# Fitting a helical minibinder to a Paracoccaceae secreted protein

A loop phenylalanine sits among tyrosines and acidic side chains at this site on the target, a secreted protein from Paracoccaceae. Facing it is a 63-residue minibinder with two helices. All structures and binding effects described here come from computational prediction, not from experiments.

Target sequence: MRIAALIALVASPALGADDRPLSAEAFAALTTGRTITYSSGGIYYGTEQYLPGRRVIWTFGDYCQEGRWDARDDMICFTYEDDEAPSCWIFRRRADGLAAWDDDDPEGEPLVSTYQSRAPMACGPEVGV

Starting binder: MSEEEIIKEIRKEIKKEIKKTFKARRKNLRSADDEEEKKKIKEIARIEADVLMELLRILSELR

The predicted pose of the binder on its target:
């Protein structure tokens, strides 16, 4: 009689497929301090490091571009030092990471996170020369 | 304009093209009529992205 009670603790804590857009606070909690790689349709898209203060560093695998994010309505919008306009995305949590839809095509194929770590991003061809 | 500035501009243009490739993929998939057309759209976008990413890698190896 004392044995079966422990099984209830494994009951699905993951309400995972939350379809609501992430708030600024939820997004910050899930991203700050991490470096996250995104892909779309199985194609590498880029890697972003999330720093305190809503700062970010983006790369396509070579040079890094510094920027910031902020929340606007249901979106997270990124502005980078060399870009002329912000890029806005609707982020949702998934059981295995994050998914992001472009604000001008919210029903299209999203970016999905495919890897993350707490390591800082390597900017440039690597300093190991 | 210095060599460094020229390289930075080329990288910026390649970055713009990468963003356009993925944006075009999404828009074209939305307009596609059947699965065969969608397959072609996905294949073209993969090739374009692979080429653009390889250009970035080659550029970084020149240093």
């Amino acid at each position: 009689m004392r044995i079966a009670a422990l099984i209830a603790l494994v009951a699905s804590p993951a309400l995972g497929a939350d379809d609501r857009p992430l708030s600024a606070e939820a997004f910050a909690a899930l991203t700050t301090g991490r470096t996250i790689t995104y892909s779309s349709g199985g194609i590498y898209y880029g890697t972003e490091q999330y720093l305190p203060g809503r700062r970010v560093i983006w790369t396509f695998g070579d040079y890094c571009q510094e920027g910031r994010w902020d929340a606007r309505d249901d979106m997270i919008c990124f502005t980078y030092e060399d870009d002329e306009a912000p890029s806005c995305w609707i982020f949702r949590r998934r059981a295995d990471g994050l998914a992001a839809w472009d604000d001008d095509d919210p029903e299209g194929e999203p970016l999905v996170s495919t890897y993350q770590s707490r390591a800082p991003m390597a900017c440039g061809p690597e300093v190991g020369v | 304009m210095s060599e460094e500035e020229i390289i930075k501009e080329i990288r910026k243009e390649i970055k713009k093209e990468i963003k356009k490739t993925f944006k075009a993929r999404r828009k074209n998939l939305r307009s596609a009529d059947d699965e065969e057309e969608k397959k072609k759209i996905k294949e073209i976008a993969r090739i374009e992205a692979d080429v653009l990413m390889e250009l970035l890698r080659i550029l970084s190896e020149l240093r």

## 1. Arg11Phe

Arg11, on the binder's first helix, rests against the target's Tyr63. With phenylalanine here, the variant underperforms the start in silico. It has no reliable bound position, so contacts cannot explain the loss.

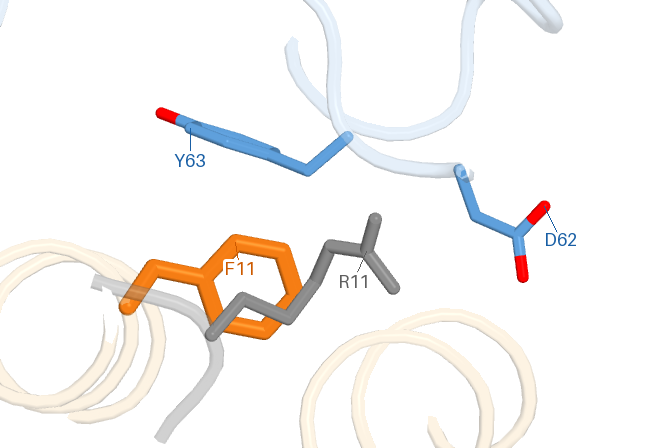
Arg11Phe near target Asp62 and Tyr63, with the old side chain gray, the new one orange and target residues blue. Here and below, any dashes link polar atoms that lie close in one sampled model; some don't hold up in repeat predictions, and the text doesn't count them.

## 2. Lys23Leu

The binder's Lys23 forms a salt bridge with target Asp104. The leucine variant is expected to be a weaker binder. Its placement is uncertain, but losing a positive charge beside an acidic loop is a plausible cause.

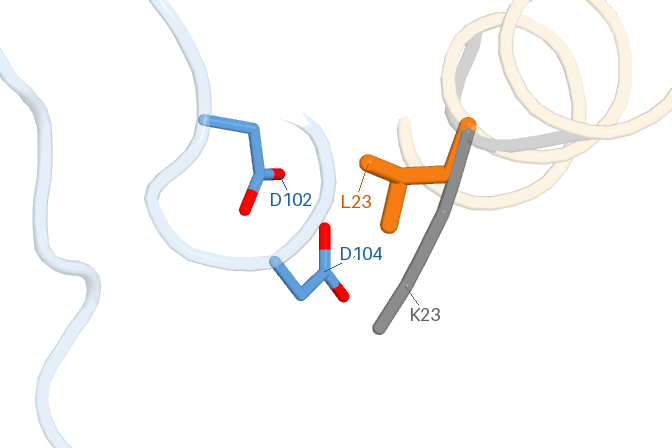
Lys23Leu overlaid on the earlier pose, with target Asp102 and Asp104.

## 3. Lys8Asn, Arg25Asn and Arg30Lys

Binder Lys8 grazes target Asp82, while Arg25 and Arg30 form salt bridges with target Glu109 and Asp105, respectively. Changing all three leaves predicted binding about level, and the start remains the running best.

Neither asparagine holds a steady contact, and Lys30 only brushes target Asp105 and Gly108. Binder Ser60 leaves target Asp62, but a new salt bridge from binder Lys23 to target Asp102 may offset these losses.

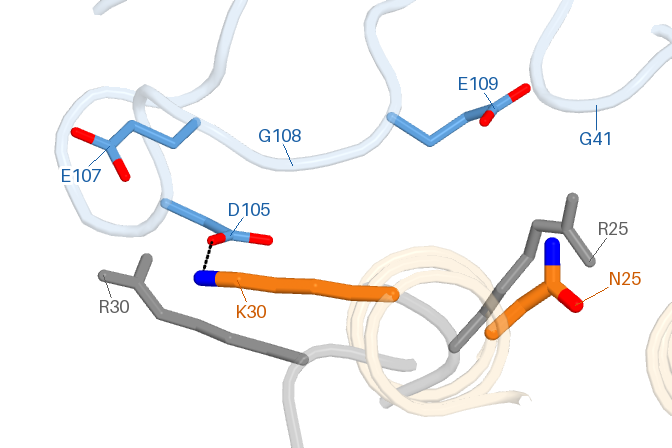
Arg30Lys and Arg25Asn, with target Asp105, Gly108 and Glu109.

## 4. Lys15Leu, Arg25Lys and Leu56Pro

Binder Lys15 lies against target Phe60 and Gln65, hydrogen-bonding to the latter. Arg25 pairs with target Glu109, and Leu56, on the second helix, skims target Phe60 and Asp62. This variant is expected to be a much weaker binder, and its pose is unresolved. Proline may disrupt the helix, though no mutation can be blamed alone.

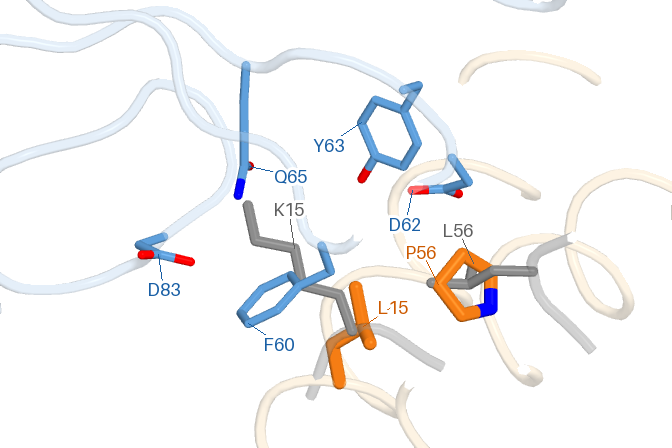
Lys15Leu and Leu56Pro, with target Phe60, Asp62 and Gln65.

## 5. Arg26His

Arg26 of the binder leans on target Asp102 and forms a salt bridge with it. Histidine underperforms in silico, leaving the start in place. No dependable pose emerges, but a shorter, mostly neutral side chain would probably pair less well with aspartate.

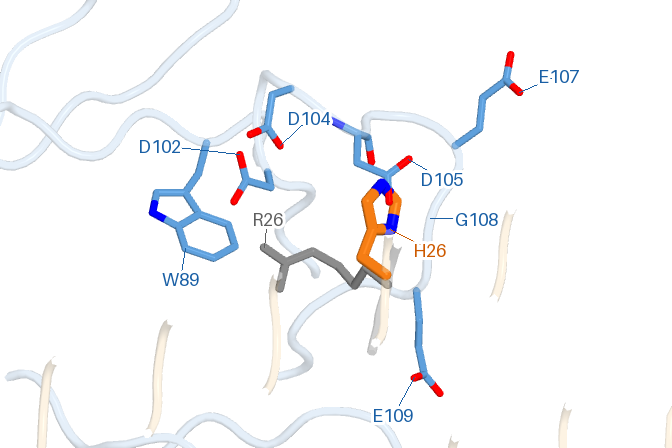
Arg26His overlaid on the earlier pose, with target Trp89, Asp102, Asp105 and Glu109.

## 6. Arg25Tyr

This mutation replaces the binder arginine paired with target Glu109. The variant is expected to be a far stronger binder and becomes the running best.

Tyr25 lies against target Ile43 and Glu109 and hydrogen-bonds to the glutamate. Its ring likely adds nonpolar packing while its hydroxyl preserves a polar link. The gain comes despite binder Lys19 losing touch with target Phe60, and binder Ser60 with target Asp62.

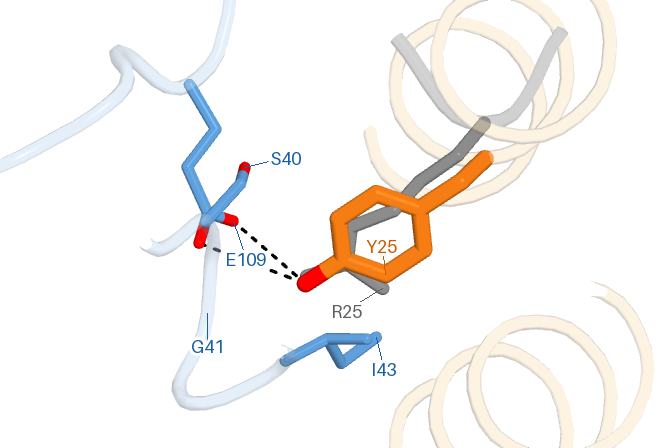
Arg25Tyr, with target Ser40, Gly41, Ile43 and Glu109.

## 7. Lys23Ile

With Tyr25 carried forward, isoleucine replaces binder Lys23, the salt-bridge partner of target Asp104. In silico, the variant underperforms the running best. Ile23 makes no lasting contact, and binder Arg26 slips off target Glu109. Together with the leucine result, this suggests that the position needs its charge.

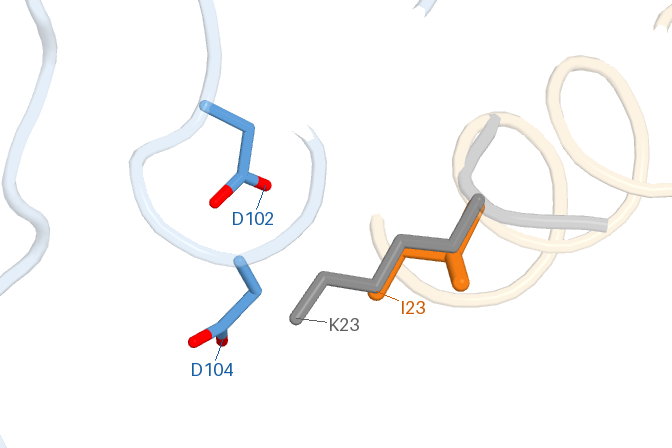
Lys23Ile, with target Asp102 and Asp104.

## 8. Leu29Glu

Binder Leu29 only just reaches target Glu109. Glutamate here is expected to give a weaker binder. Glu29 finds no steady partner, binder Tyr25 loses its hydrogen bond to target Glu109, and binder Arg30 loses its bridge to target Asp105. Repulsion from this acidic loop may be unsettling the neighboring contacts.

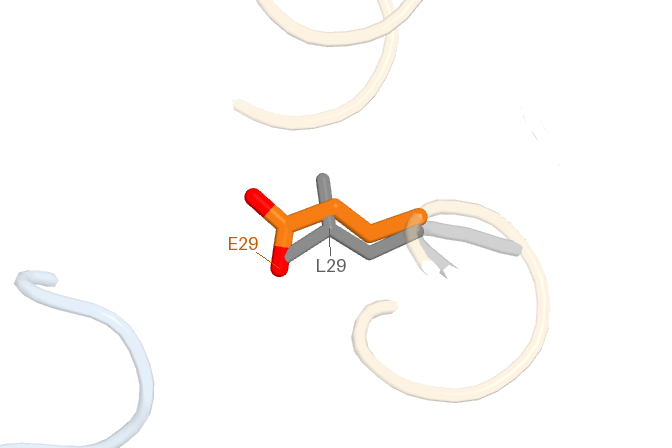
Leu29Glu, with the old binder overlaid on the new pose and no target residue close enough to draw.

## 9. Tyr25Phe, Leu29Ile and Lys42Arg

Binder Tyr25 touches target Ile43 and hydrogen-bonds to Glu109, which binder Leu29 grazes. Lys42, on the second helix, brushes target Gly41 and Ile43. The combination underperforms in silico and is dropped.

Phe25 sits against target Gly41 and Ile43 without the hydrogen bond, Ile29 has no stable contact, and Arg42 stays as peripheral as the lysine. The missing hydroxyl is a reasonable suspect, but this variant does not isolate it.

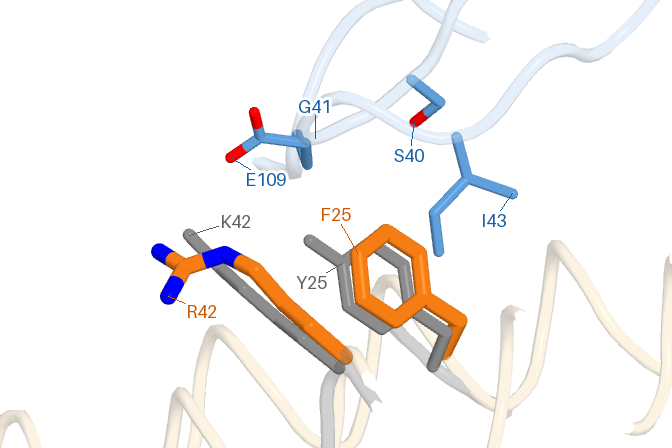
Tyr25Phe and Lys42Arg, with target Gly41, Ile43 and Glu109.

## 10. Arg26Gln

In the running best, Arg26 forms salt bridges with target Asp102 and Asp105 and rests on Gly108 and Glu109. The glutamine variant is expected to be a weaker binder.

Gln26 hydrogen-bonds to target Ser40 and the Glu109 backbone, while binder Tyr25 shifts its hydrogen bond from Glu109 to the target's Gly41 backbone. Binder Lys12 and Lys19 also lose their target partners, Asp82 and Asp83. As with histidine, a neutral side chain seems a poor substitute for arginine here.

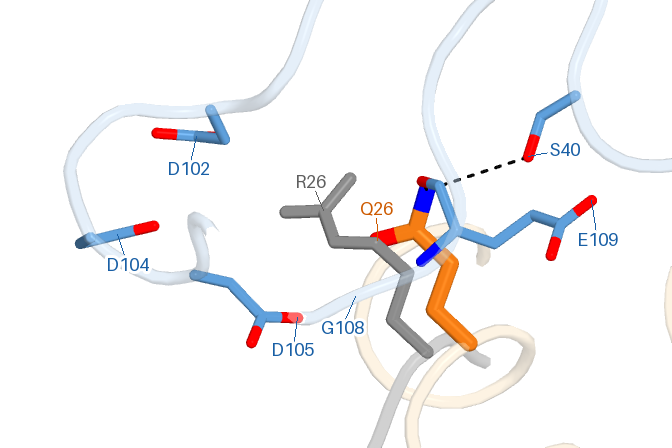
Arg26Gln, with target Ser40, Asp102, Asp105 and Glu109.

## 11. Lys15Phe

Binder Lys15 lies across target Phe60 and Gln65 and, in the running best, forms a salt bridge with Asp83. Phenylalanine outperforms it in silico and joins Tyr25 in the new running best.

Phe15 gives up the bridge but keeps both packing partners, probably because a ring suits this partly aromatic surface. Elsewhere, binder Lys19 regains target Phe60, Lys23 pairs with target Asp102, and Ser60 hydrogen-bonds to target Asp62, while binder Met53 leaves Phe60.

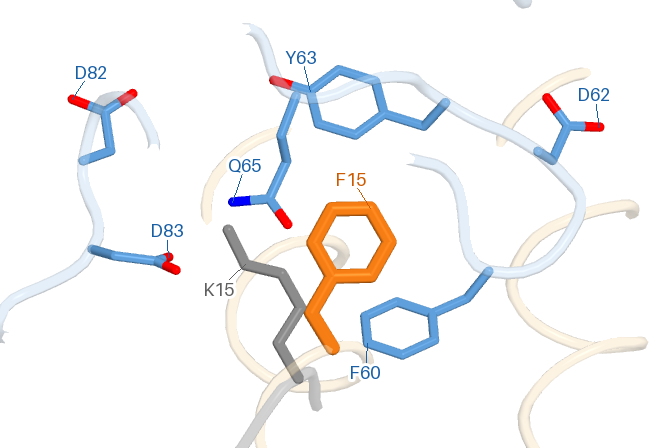
Lys15Phe, with target Phe60, Tyr63, Gln65 and Asp83.

## 12. Leu56Met

The binder's Leu56 makes only glancing contact with target Phe60 and Asp62. With methionine, the variant underperforms by a wide margin in silico. Met56 reaches target Tyr63, and binder Met53 replaces Lys19 against target Phe60. These modest shifts do not explain so large a loss.

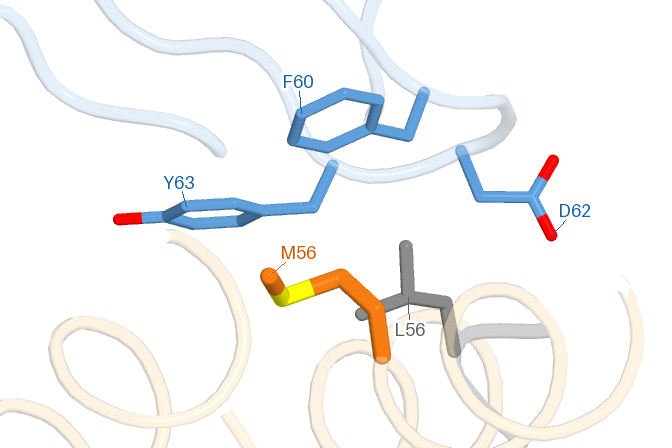
Leu56Met, with target Phe60, Asp62 and Tyr63.

## 13. Lys39Arg

Lys39, on the binder's second helix, has no steady target partner. Arginine leaves expected binding essentially unchanged and is not kept. It too stays out of contact, so little effect is unsurprising for a swap that preserves charge.

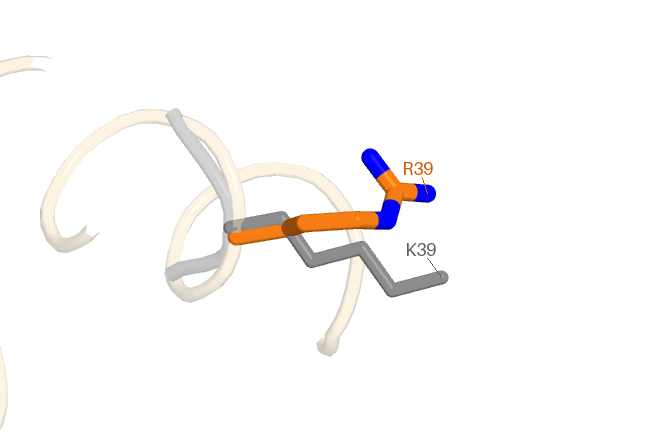
Lys39Arg, with no target residue near enough to show.

## 14. Phe22Trp

Binder Phe22 nestles against Ser40, Ile43 and Tyr45 on the target's strands. Tryptophan is expected to make a far weaker binder. Trp22 touches the same residues, but binder Met53 trades target Tyr45 for Phe60. The larger ring may crowd an already close fit.

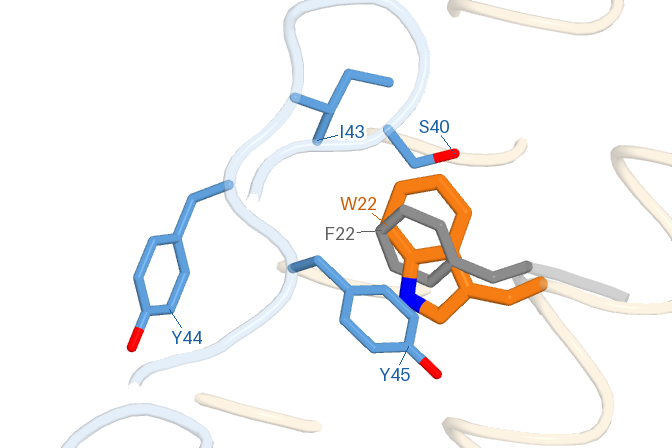
Phe22Trp, with target Ser40, Ile43, Tyr44 and Tyr45.

## 15. Lys8Glu, Phe15Glu and Phe22Lys

Binder Lys8 grazes target Asp82, Phe15 covers target Phe60 and Gln65, and Phe22 meets target Ser40, Ile43 and Tyr45. The variant heavily underperforms in silico and cannot be placed with confidence. Replacing packed rings with charges, while adding acids near an acidic surface, likely hurts, although the effects cannot be separated.

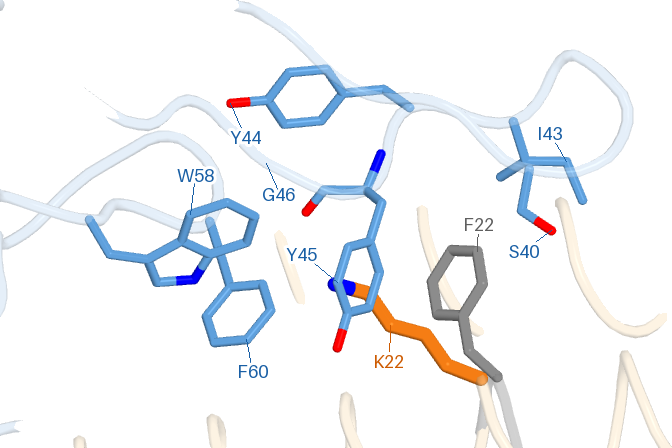
Phe22Lys overlaid on the earlier pose, with target Ser40, Ile43, Tyr45 and Phe60.

## 16. Glu3Lys, Ser60Lys and Arg63Gln

Binder Ser60 hydrogen-bonds to target Asp62, whereas Glu3 and Arg63, at opposite ends of the binder, make no steady contact. This variant outperforms the running best in silico and replaces it.

Lys3 remains out of contact. Lys60 and Gln63 both rest against target Tyr63 and hydrogen-bond to it, Lys60 through a backbone bond. Enclosing that tyrosine plausibly helps, but the credit belongs to the mutations as a set.

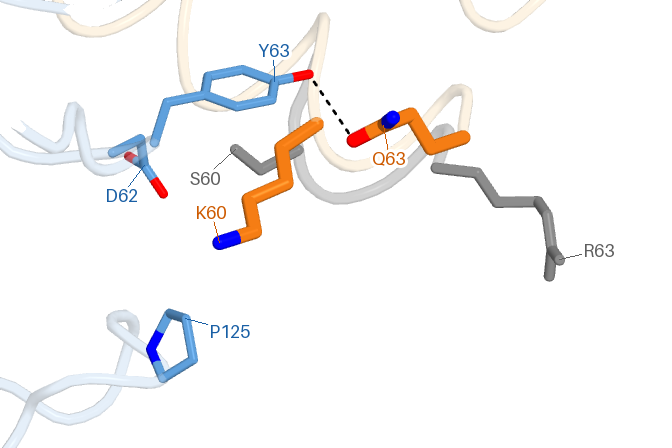
Ser60Lys and Arg63Gln, with target Asp62, Tyr63 and Pro125.

## What the predictions favor

The overall best is variant 16, carrying Glu3Lys, Lys15Phe, Arg25Tyr, Ser60Lys and Arg63Gln. Its interface is confidently modelled, and it is expected to be a far stronger binder than the start.

Final binder: MSKEEIIKEIRKEIFKEIKKTFKAYRKNLRSADDEEEKKKIKEIARIEADVLMELLRILKELQ

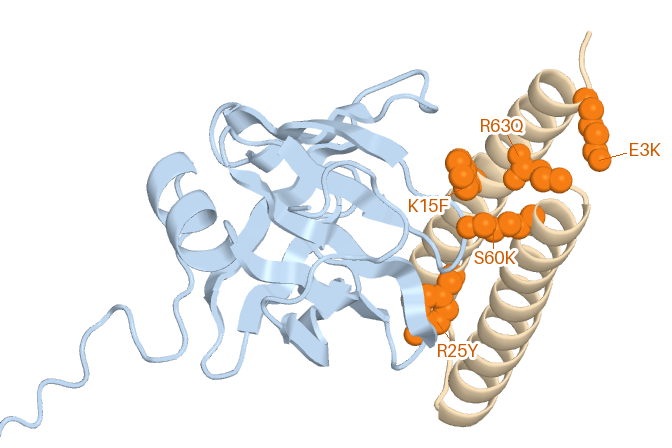
The final complex, with the target pale blue, the binder pale orange and side chains that differ from the start as orange spheres.

The predictions favor aromatic side chains along the binder's first helix: Phe15 against target Phe60, Tyr63 and Gln65, Phe22 against target Ser40, Ile43 and Tyr45, and Tyr25 hydrogen-bonded to target Glu109. Beside them, they favor positive charge, with Lys23 and Arg26 facing the target's Asp102, Asp104 and Asp105. Position 11, next to target Tyr63, does better with arginine than with phenylalanine.

From the second helix, Met53 covers target Tyr44 and Tyr45, while Leu56, Leu59, Lys60 and the terminal Gln63 gather around target Tyr63.

The same predictions argue against removing the charge at binder position 23 or 26, placing an acid at 29, enlarging Phe22 to tryptophan or exchanging Leu56 for methionine. Proline in the second helix and charges in place of both phenylalanines also look unfavorable, though that evidence comes from combined mutations.